The binder covers one helix of a CheY-like chemotaxis protein from Roseomonas, along with the loop leading into it. This surface is hydrophobic at one end and acidic at the other.

Target: MCDVLVVEDQAIVRMVLVDMLEDEGLAVREAATPEDALRFMEGPAGCSVLVTDIDLGVAGMDGFVVAARGRHHTPDLSVLFLSGRPSHFNGRSYSEKERTLIKPFRREELLTAVRALLSH

Starting binder, a 65-residue minibinder: SERERLRRILKAMEDELAKRAEAVRRARRRVAREGGEGARAELRRLTREKNRLMAEALGVHFILQ

Modelled complex:
Amino acid sequence: MCDVLVVEDQAIVRMVLVDMLEDEGLAVREAATPEDALRFMEGPAGCSVLVTDIDLGVAGMDGFVVAARGRHHTPDLSVLFLSGRPSHFNGRSYSEKERTLIKPFRREELLTAVRALLSH
Amino acid sequence: SERERLRRILKAMEDELAKRAEAVRRARRRVAREGGEGARAELRRLTREKNRLMAEALGVHFILQ
């Protein structure tokens, strides 16, 4: 079973995210690309929370697309969106199952957001 | 260039962090299996060593941004 799927193309950032979440006792899976993330989400094991960077280094396949497609398989999927660019989040409304976080972030900011999403 | 040197250093840190992360996972499994202060102390030591390198690697990453 999976608590969190982490999608992040930059290895050190992905390692930090996975480490912080695993240290909290969460079951974490990771993907370096949107294609690998979508392949995982199409499989039999689902995660409760998607943690995804917006910019994944692939044209036409950003974190918003990954989240939208992931919800085809897991309609109740909760999502934490990460970005180093606050403008990615301008003009959008977020549901109770969505949160945003600007990089760089502190451990407690990540954990607060993920815990809130896991509570739904 | 200095940026290229930093990128190579970051890559080496990432490779080492992968090894340290696996060592921590192994130590965590040992604590779950055996318990005991020795296993817990080893887990704490390995975790501190990993966290220190991780903080340094993040520092280099942000300089390169």
């Amino acid at each position: 079973m999976c608590d969190v799927l982490v999608v992040e193309d930059q290895a050190i950032v992905r390692m930090v995210l996975v480490d912080m979440l695993e240290d909290e006792g969460l079951a974490v899976r990771e993907a370096a690309t949107p294609e690998d993330a979508l392949r995982f989400m199409e499989g039999p094991a689902g995660c409760s929370v998607l943690v995804t960077d917006i910019d994944l280094g692939v044209a036409g396949m950003d974190g918003f697309v990954v989240a939208a497609r992931g919800r085809h398989h897991t309609p109740d999927l909760s999502v934490l969106f990460l970005s180093g660019r606050p403008s990615h989040f301008n003009g959008r409304s977020y549901s109770e199952k969505e949160r945003t976080l600007i990089k760089p972030f502190r451990r407690e900011e990540l954990l607060t957001a993920v815990r809130a999403l896991l509570s739904h | 260039s200095e940026r290229e040197r930093l990128r190579r250093i970051l890559k080496a840190m990432e490779d080492e962090l992968a090894k340290r992360a696996e060592a921590v996972r192994r130590a965590r499994r040992r604590v779950a299996r055996e318990g005991g202060e020795g296993a817990r102390a080893e887990l704490r030591r390995l975790t501190r060593e990993k966290n220190r390198l991780m903080a340094e690697a993040l520092g280099v990453h942000f300089i390169l941004q």

The target's Ala11, Ile12, Val13, Met15 and Val16 form the hydrophobic patch, with Gln10 beside it and the acidic Asp19, Glu22 and Asp23 further along. Two binder helices lie against this surface. All structures and outcomes here are computed, not measured in an assay.

Each mutant is made from the working design, the best so far, and compared with it. Substituted residues belong to the binder, and the residues they touch belong to the target.

## Mutant 1

Leu17Tyr replaces a side chain packed on Met15, Asn51Asp one that grazes Asp19, and Phe62Leu one with no steady contact. The prediction flags a large possible loss of affinity. Tyr17 keeps Met15 and hydrogen-bonds to Asp19, while Asp51 brushes Arg107. The ring's bulk, or a new carboxylate near the acidic patch, may outweigh that bond.

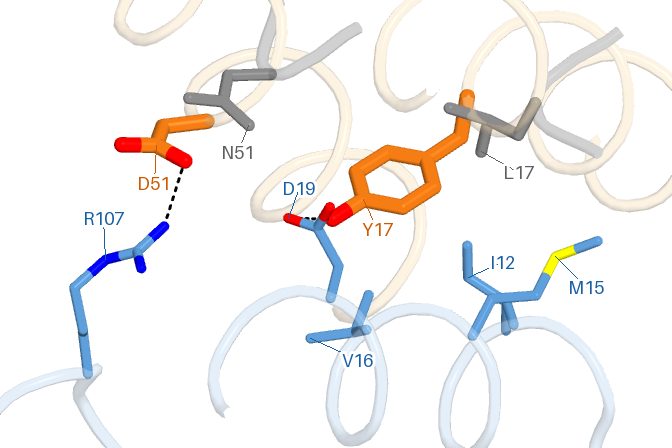
Leu17Tyr and Asn51Asp near Met15, Asp19 and Arg107, with old side chains gray, new ones orange and target residues blue. Only one of the repeated predictions is pictured each time, with dashes for its possible hydrogen bonds; the discussion ignores those that don't recur across predictions.

## Mutant 2

Asn51Asp, beside Asp19, now accompanies Met54Ser and Ala55Leu. Met54 packs on Val16 and Asp19, while Ala55 makes no lasting contact. In binding, this mutant is presumably far inferior to the working design. No reliable pose emerges, perhaps because serine is too short to cover Val16.

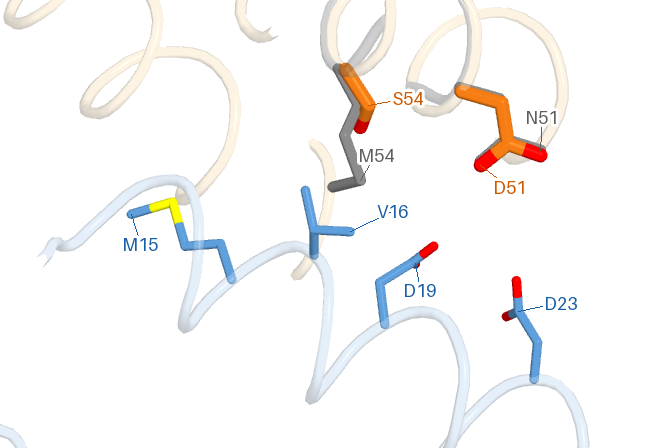
Met54Ser and Asn51Asp overlaid on the working design's pose, near Val16 and Asp19.

## Mutant 3

Leu17Asn and Leu58Phe alter the contacts with Met15 and with Ile12 and Val16, respectively; Phe62Ile lies off the interface. The predicted outcome is a large loss of affinity. Asn17 still meets Met15, but Phe58 only skims Ile12, Val13 and Val16. A rigid ring probably fits these branched side chains poorly.

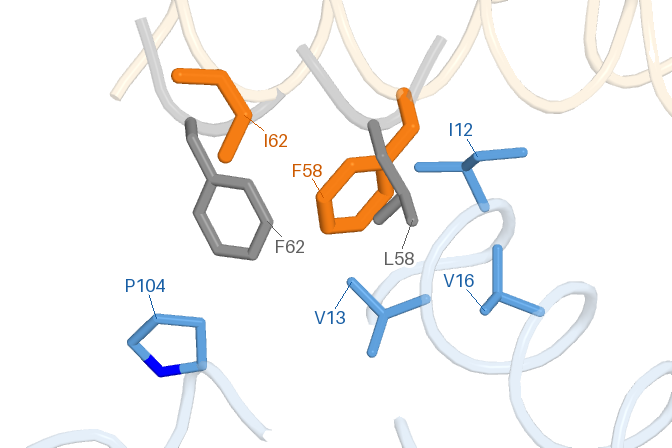
Leu58Phe and Phe62Ile with Ile12, Val13, Val16 and Pro104.

## Mutant 4

Ala21Ile, Glu22Gln and Phe62Leu change three binder residues that have no steady hold on the target. The model flags a possible affinity gain. Ile21 now packs on Met15, while the other two remain out of contact. Added hydrophobic burial is the likeliest reason, though removing a negative charge may also help. All three substitutions enter the working design.

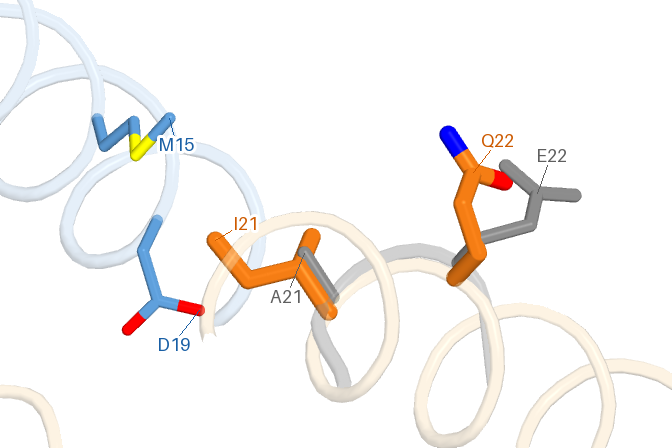
Ala21Ile and Glu22Gln with the target's Met15 and Asp19.

## Mutant 5

Leu10Asn changes a residue without steady contact, and Ile21Thr the one just placed on Met15. Lys50Gly removes a lysine that now pairs with both Asp19 and Asp23. Binding is expected to be far weaker, and the model cannot place the binder with confidence. Glycine offers the acids nothing and may loosen the helix, while threonine has less surface for Met15.

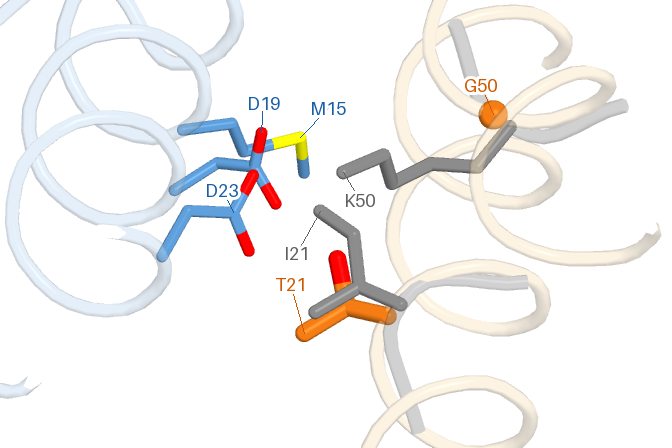
Lys50Gly and Ile21Thr overlaid on the working design's pose, near Met15, Asp19 and Asp23.

## Mutant 6

Glu14Val replaces a residue lying on Ile12 and Met15, Ala57Leu one packed on Ile12, and Gln65Glu one that brushes Gln10. A large loss of affinity is predicted. Val14 and Leu57 both touch Ile12, but the binder shifts. Its Arg29 gains Glu22 and its Met54 gains Met15, while Leu17 and Leu58 lose their packing. Extra bulk at position 57 may lever the helices out of place.

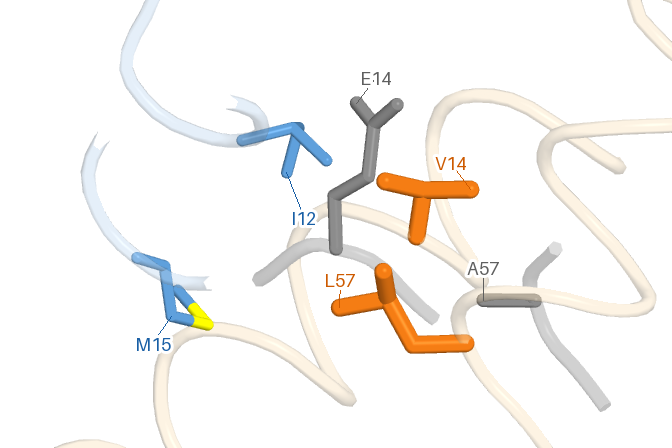
Glu14Val and Ala57Leu near Ile12 and Met15, with the old binder overlaid on the new pose.

## Mutant 7

Lys50Tyr replaces the partner of Asp19 and Asp23, while Gly59Ala and Ile63Ser fall outside the contact surface. These are flagged for a large possible drop in affinity. No dependable pose is found, plausibly because a positive charge facing the acids is lost with nothing to replace it.

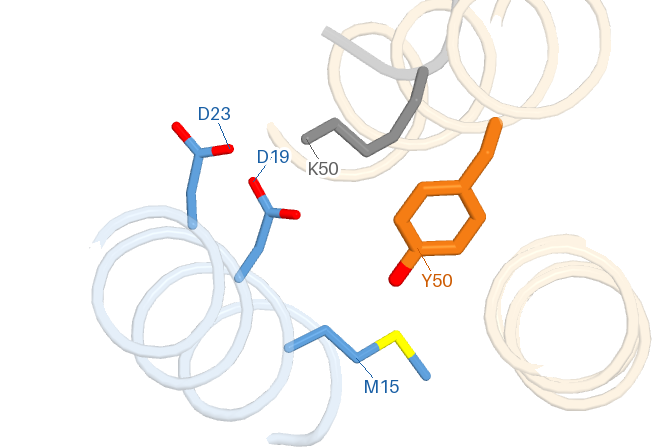
Lys50Tyr with Met15, Asp19 and Asp23.

## Mutant 8

Glu14Asp shortens a side chain on Ile12 and Met15, Arg28Ala removes a salt bridge to Asp23, and Leu58Ile reshapes the contact with Ile12 and Val16. The mutant presumably binds far less well than the working design. Its placement is uncertain; shorter reach at position 14 and lost charge at 28 are both plausible causes.

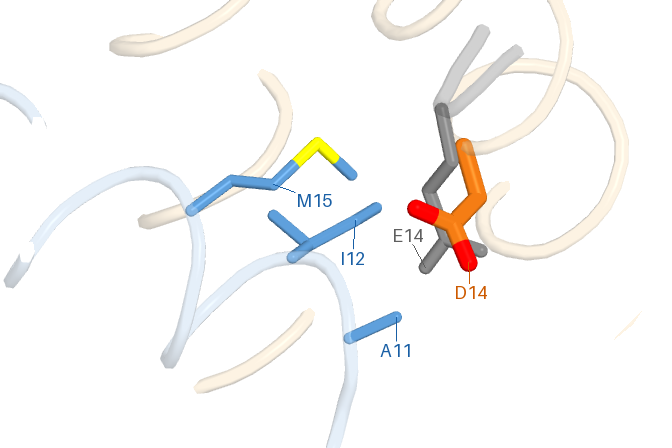
Glu14Asp with Ala11, Ile12 and Met15.

## Mutant 9

Glu14Ile and Leu58Ala change two residues on Ile12, and Arg25Tyr replaces the salt-bridge partner of Glu22. The computed outcome is a steep loss of affinity, with no trustworthy pose. The hydrophobic and acidic ends are probably weakened together.

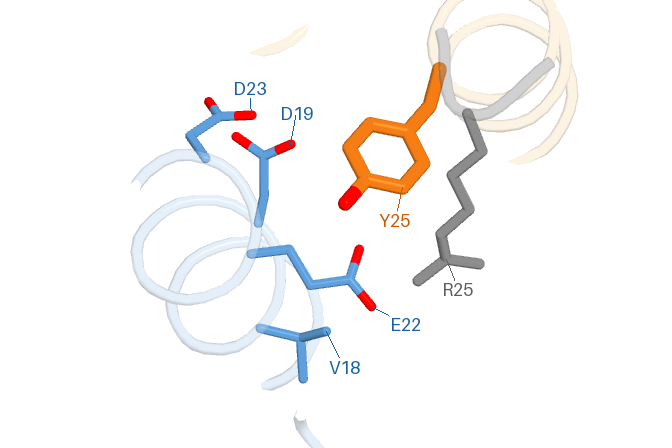
Arg25Tyr overlaid on the working design's pose, near Val18, Asp19, Glu22 and Asp23.

## Mutant 10

Arg25Lys alters the bridge to Glu22, while Asn51Asp and Gln65Leu change light contacts with Asp19 and Gln10. The prediction flags a possible affinity loss. Lys25 keeps its bridge and Glu14 gains packing on Ala11, but Asp51 sits close to Asp19, Lys50 lets go of Asp23, and Leu65 has no steady contact. Repulsion between the aspartates is a likely contributor.

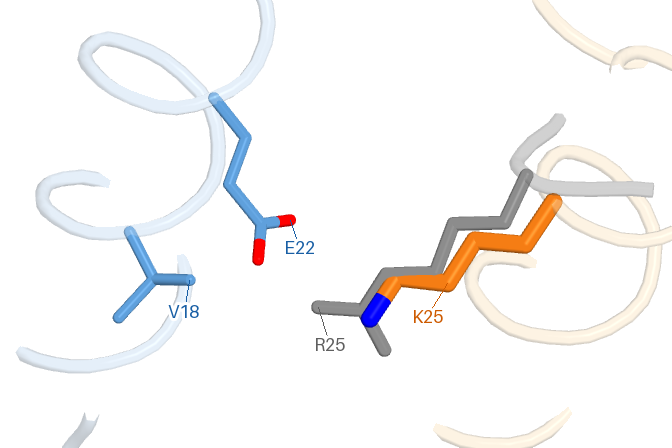
Arg25Lys with Val18 and Glu22.

## Mutant 11

Leu17Arg and Ala18Phe change residues that respectively pack on and graze Met15, and Arg25Tyr again replaces the partner of Glu22. Binding is expected to fall far below the working design's. The model settles on no clear pose. Two large side chains may crowd Met15, and tyrosine cannot form the salt bridge.

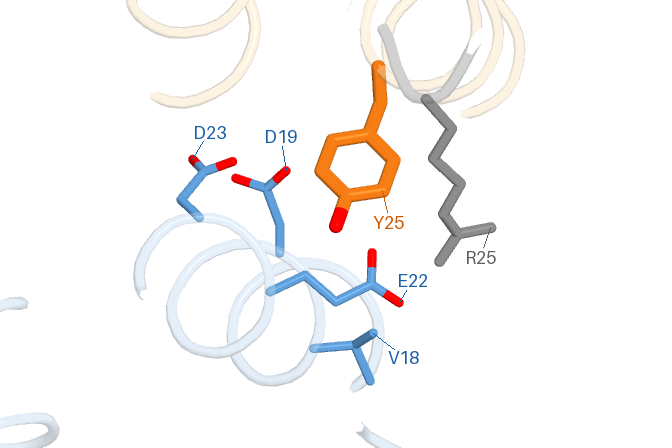
Arg25Tyr overlaid on the working design's pose, with Asp19, Glu22 and Asp23.

## Mutant 12

Lys50Tyr, facing Asp19 and Asp23, returns with Met54Lys, over Val16 and Asp19, and His61Tyr, over Gln10, Ile12 and Val13. Essentially no change in affinity is predicted. Tyr50 hydrogen-bonds to Asp19, Lys54 forms a salt bridge with it while still covering Val16, and Tyr61 keeps the histidine's contacts. Elsewhere Glu14 gains Ala11, Arg28 loses Asp23 and Leu58 loses Val16. Comparison with mutant 7 suggests that Lys54 stands in for the missing charge. The working design is unchanged.

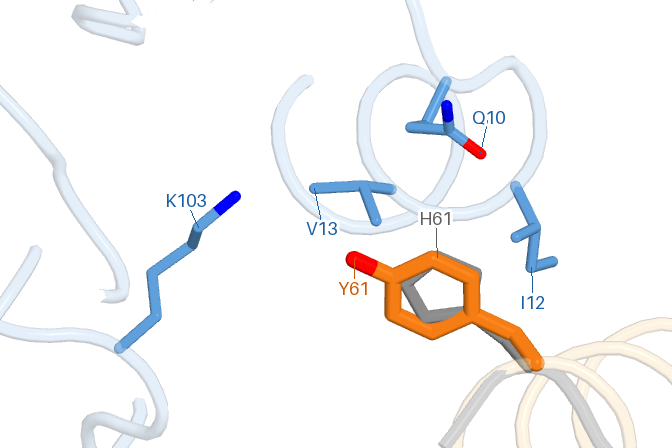
His61Tyr with Gln10, Ile12, Val13 and Lys103.

## Mutant 13

Leu17Val shortens the residue on Met15, Arg28Lys changes the partner of Asp23, and Leu58Ile alters the residue on Ile12 and Val16. The model flags a possible gain in affinity. Val17 touches Ile12 as well as Met15, and Lys28 and Ile58 keep their predecessors' contacts, although Lys50 releases Asp23. A closer fit around Ile12 may be responsible. All three are carried forward, and Leu58Ile alone seems unlikely to explain mutant 8.

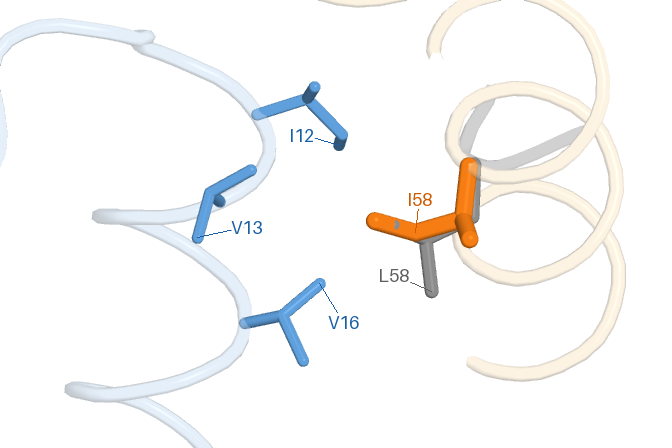
Leu58Ile with Ile12, Val13 and Val16.

## Mutant 14

Val17Asn puts an amide where valine meets Ile12 and Met15. Lys50Asn removes the bridge to Asp19, and Asn51Gln lengthens a residue grazing it. This binder is presumably far inferior to the working design. It has no well-defined pose, probably because hydrophobic packing and charge pairing suffer at once.

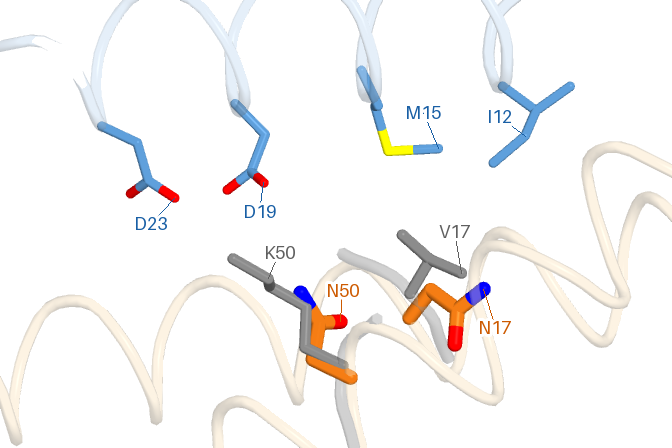
Val17Asn and Lys50Asn overlaid on the working design's pose, near Ile12, Met15 and Asp19.

## Mutant 15

Ala18Asn changes a light contact with Met15, Lys50His the bridge to Asp19, and Ala57Gly the packing on Ile12. The predicted outcome is much weaker binding, without a reliable pose. Histidine, mostly neutral, is likely a poor stand-in for lysine, and glycine removes the methyl group resting on Ile12.

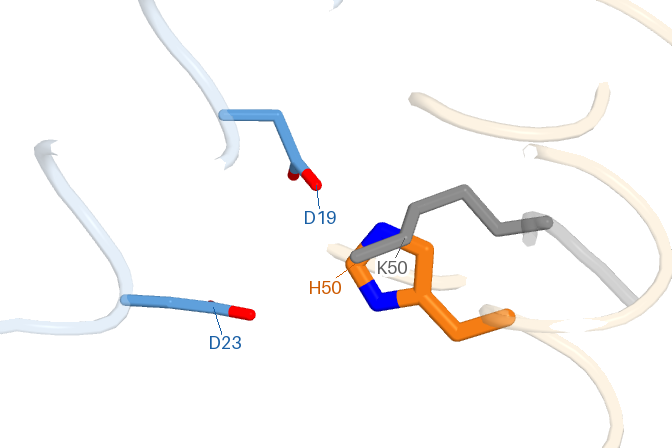
Lys50His overlaid on the working design's pose, near Asp19 and Asp23.

## Mutant 16

Leu10Ile changes a residue now brushing Ile12, and Lys50Arg the partner of Asp19. Glu14Ala truncates a side chain that packs on Ile12 and Met15 and hydrogen-bonds to the Ile12 backbone. A large possible affinity loss is flagged. Arg50 bridges Asp19 and Asp23 but approaches the like-charged Arg107. Ala14 keeps only its Ile12 packing, and Val17 and Ile58 lose theirs. New contacts, from Ile21 and Arg25 to Asp19 and from Leu62 to Pro104, apparently do not make up for the loosened grip on Ile12.

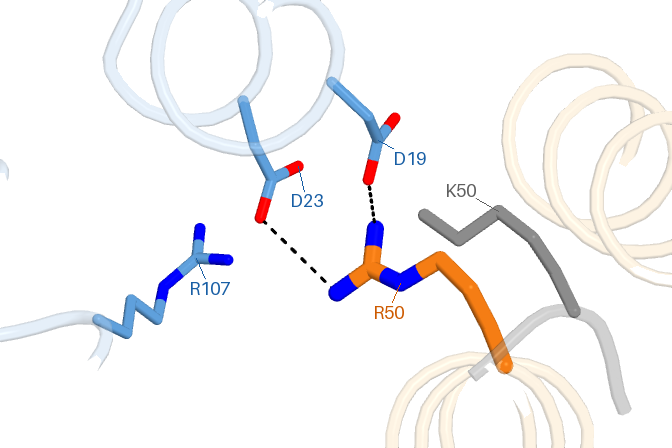
Lys50Arg with Asp19, Asp23 and Arg107.

## Mutant 17

Ile21Lys changes the residue on Met15, Arg25Leu the partner of Glu22, and His61Phe the ring over Gln10, Ile12 and Val13. Binding is expected to be far poorer than the working design's. Phe61 retains the ring's contacts, but Lys21 only skims Met15, Val18 and Asp19, and Leu25 has no steady partner. Glu14 also loses Met15, and Val17 loses Ile12. Weaker anchoring of the first helix is the probable cause.

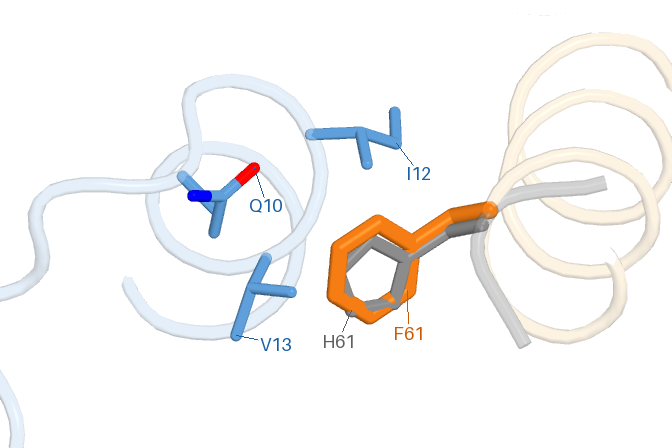
His61Phe with Gln10, Ile12 and Val13.

## What the target wants

The best design is mutant 13, which carries Leu17Val, Ala21Ile, Glu22Gln, Arg28Lys, Leu58Ile and Phe62Leu. Its interface is modelled with confidence, and it is predicted to bind better than the starting binder.

Final binder: SERERLRRILKAMEDEVAKRIQAVRRAKRRVAREGGEGARAELRRLTREKNRLMAEAIGVHLILQ

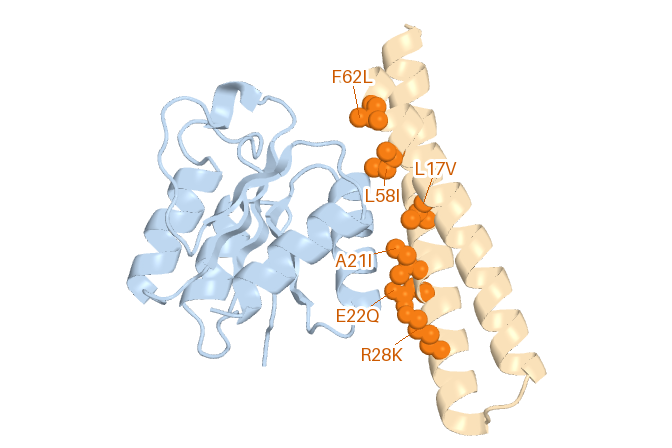
The final complex, with the target pale blue, the binder pale orange and side chains that differ from the start as orange spheres.

Over the target's Ile12, Met15 and Val16, the predictions favor aliphatic side chains: the binder's Val17, Ile21 and Ile58, a small Ala57, and a long residue such as Met54. They favor keeping Glu14, which adds a hydrogen bond to the Ile12 backbone; every mutant that replaces it fares far worse. A ring at binder position 61 covers the target's Gln10, Ile12 and Val13.

At the acidic end, they favor positive charges: the binder's Arg25 for Glu22, Lys28 for Asp23, and Lys50 for Asp19, where a lysine at position 54 may serve instead.

They disfavor aspartate at binder position 51, polar or bulky residues at 17, polar ones at 21, phenylalanine or alanine at 58, and removal of a positive charge without replacement. Because every mutant combines three substitutions, these preferences for single positions remain inferences.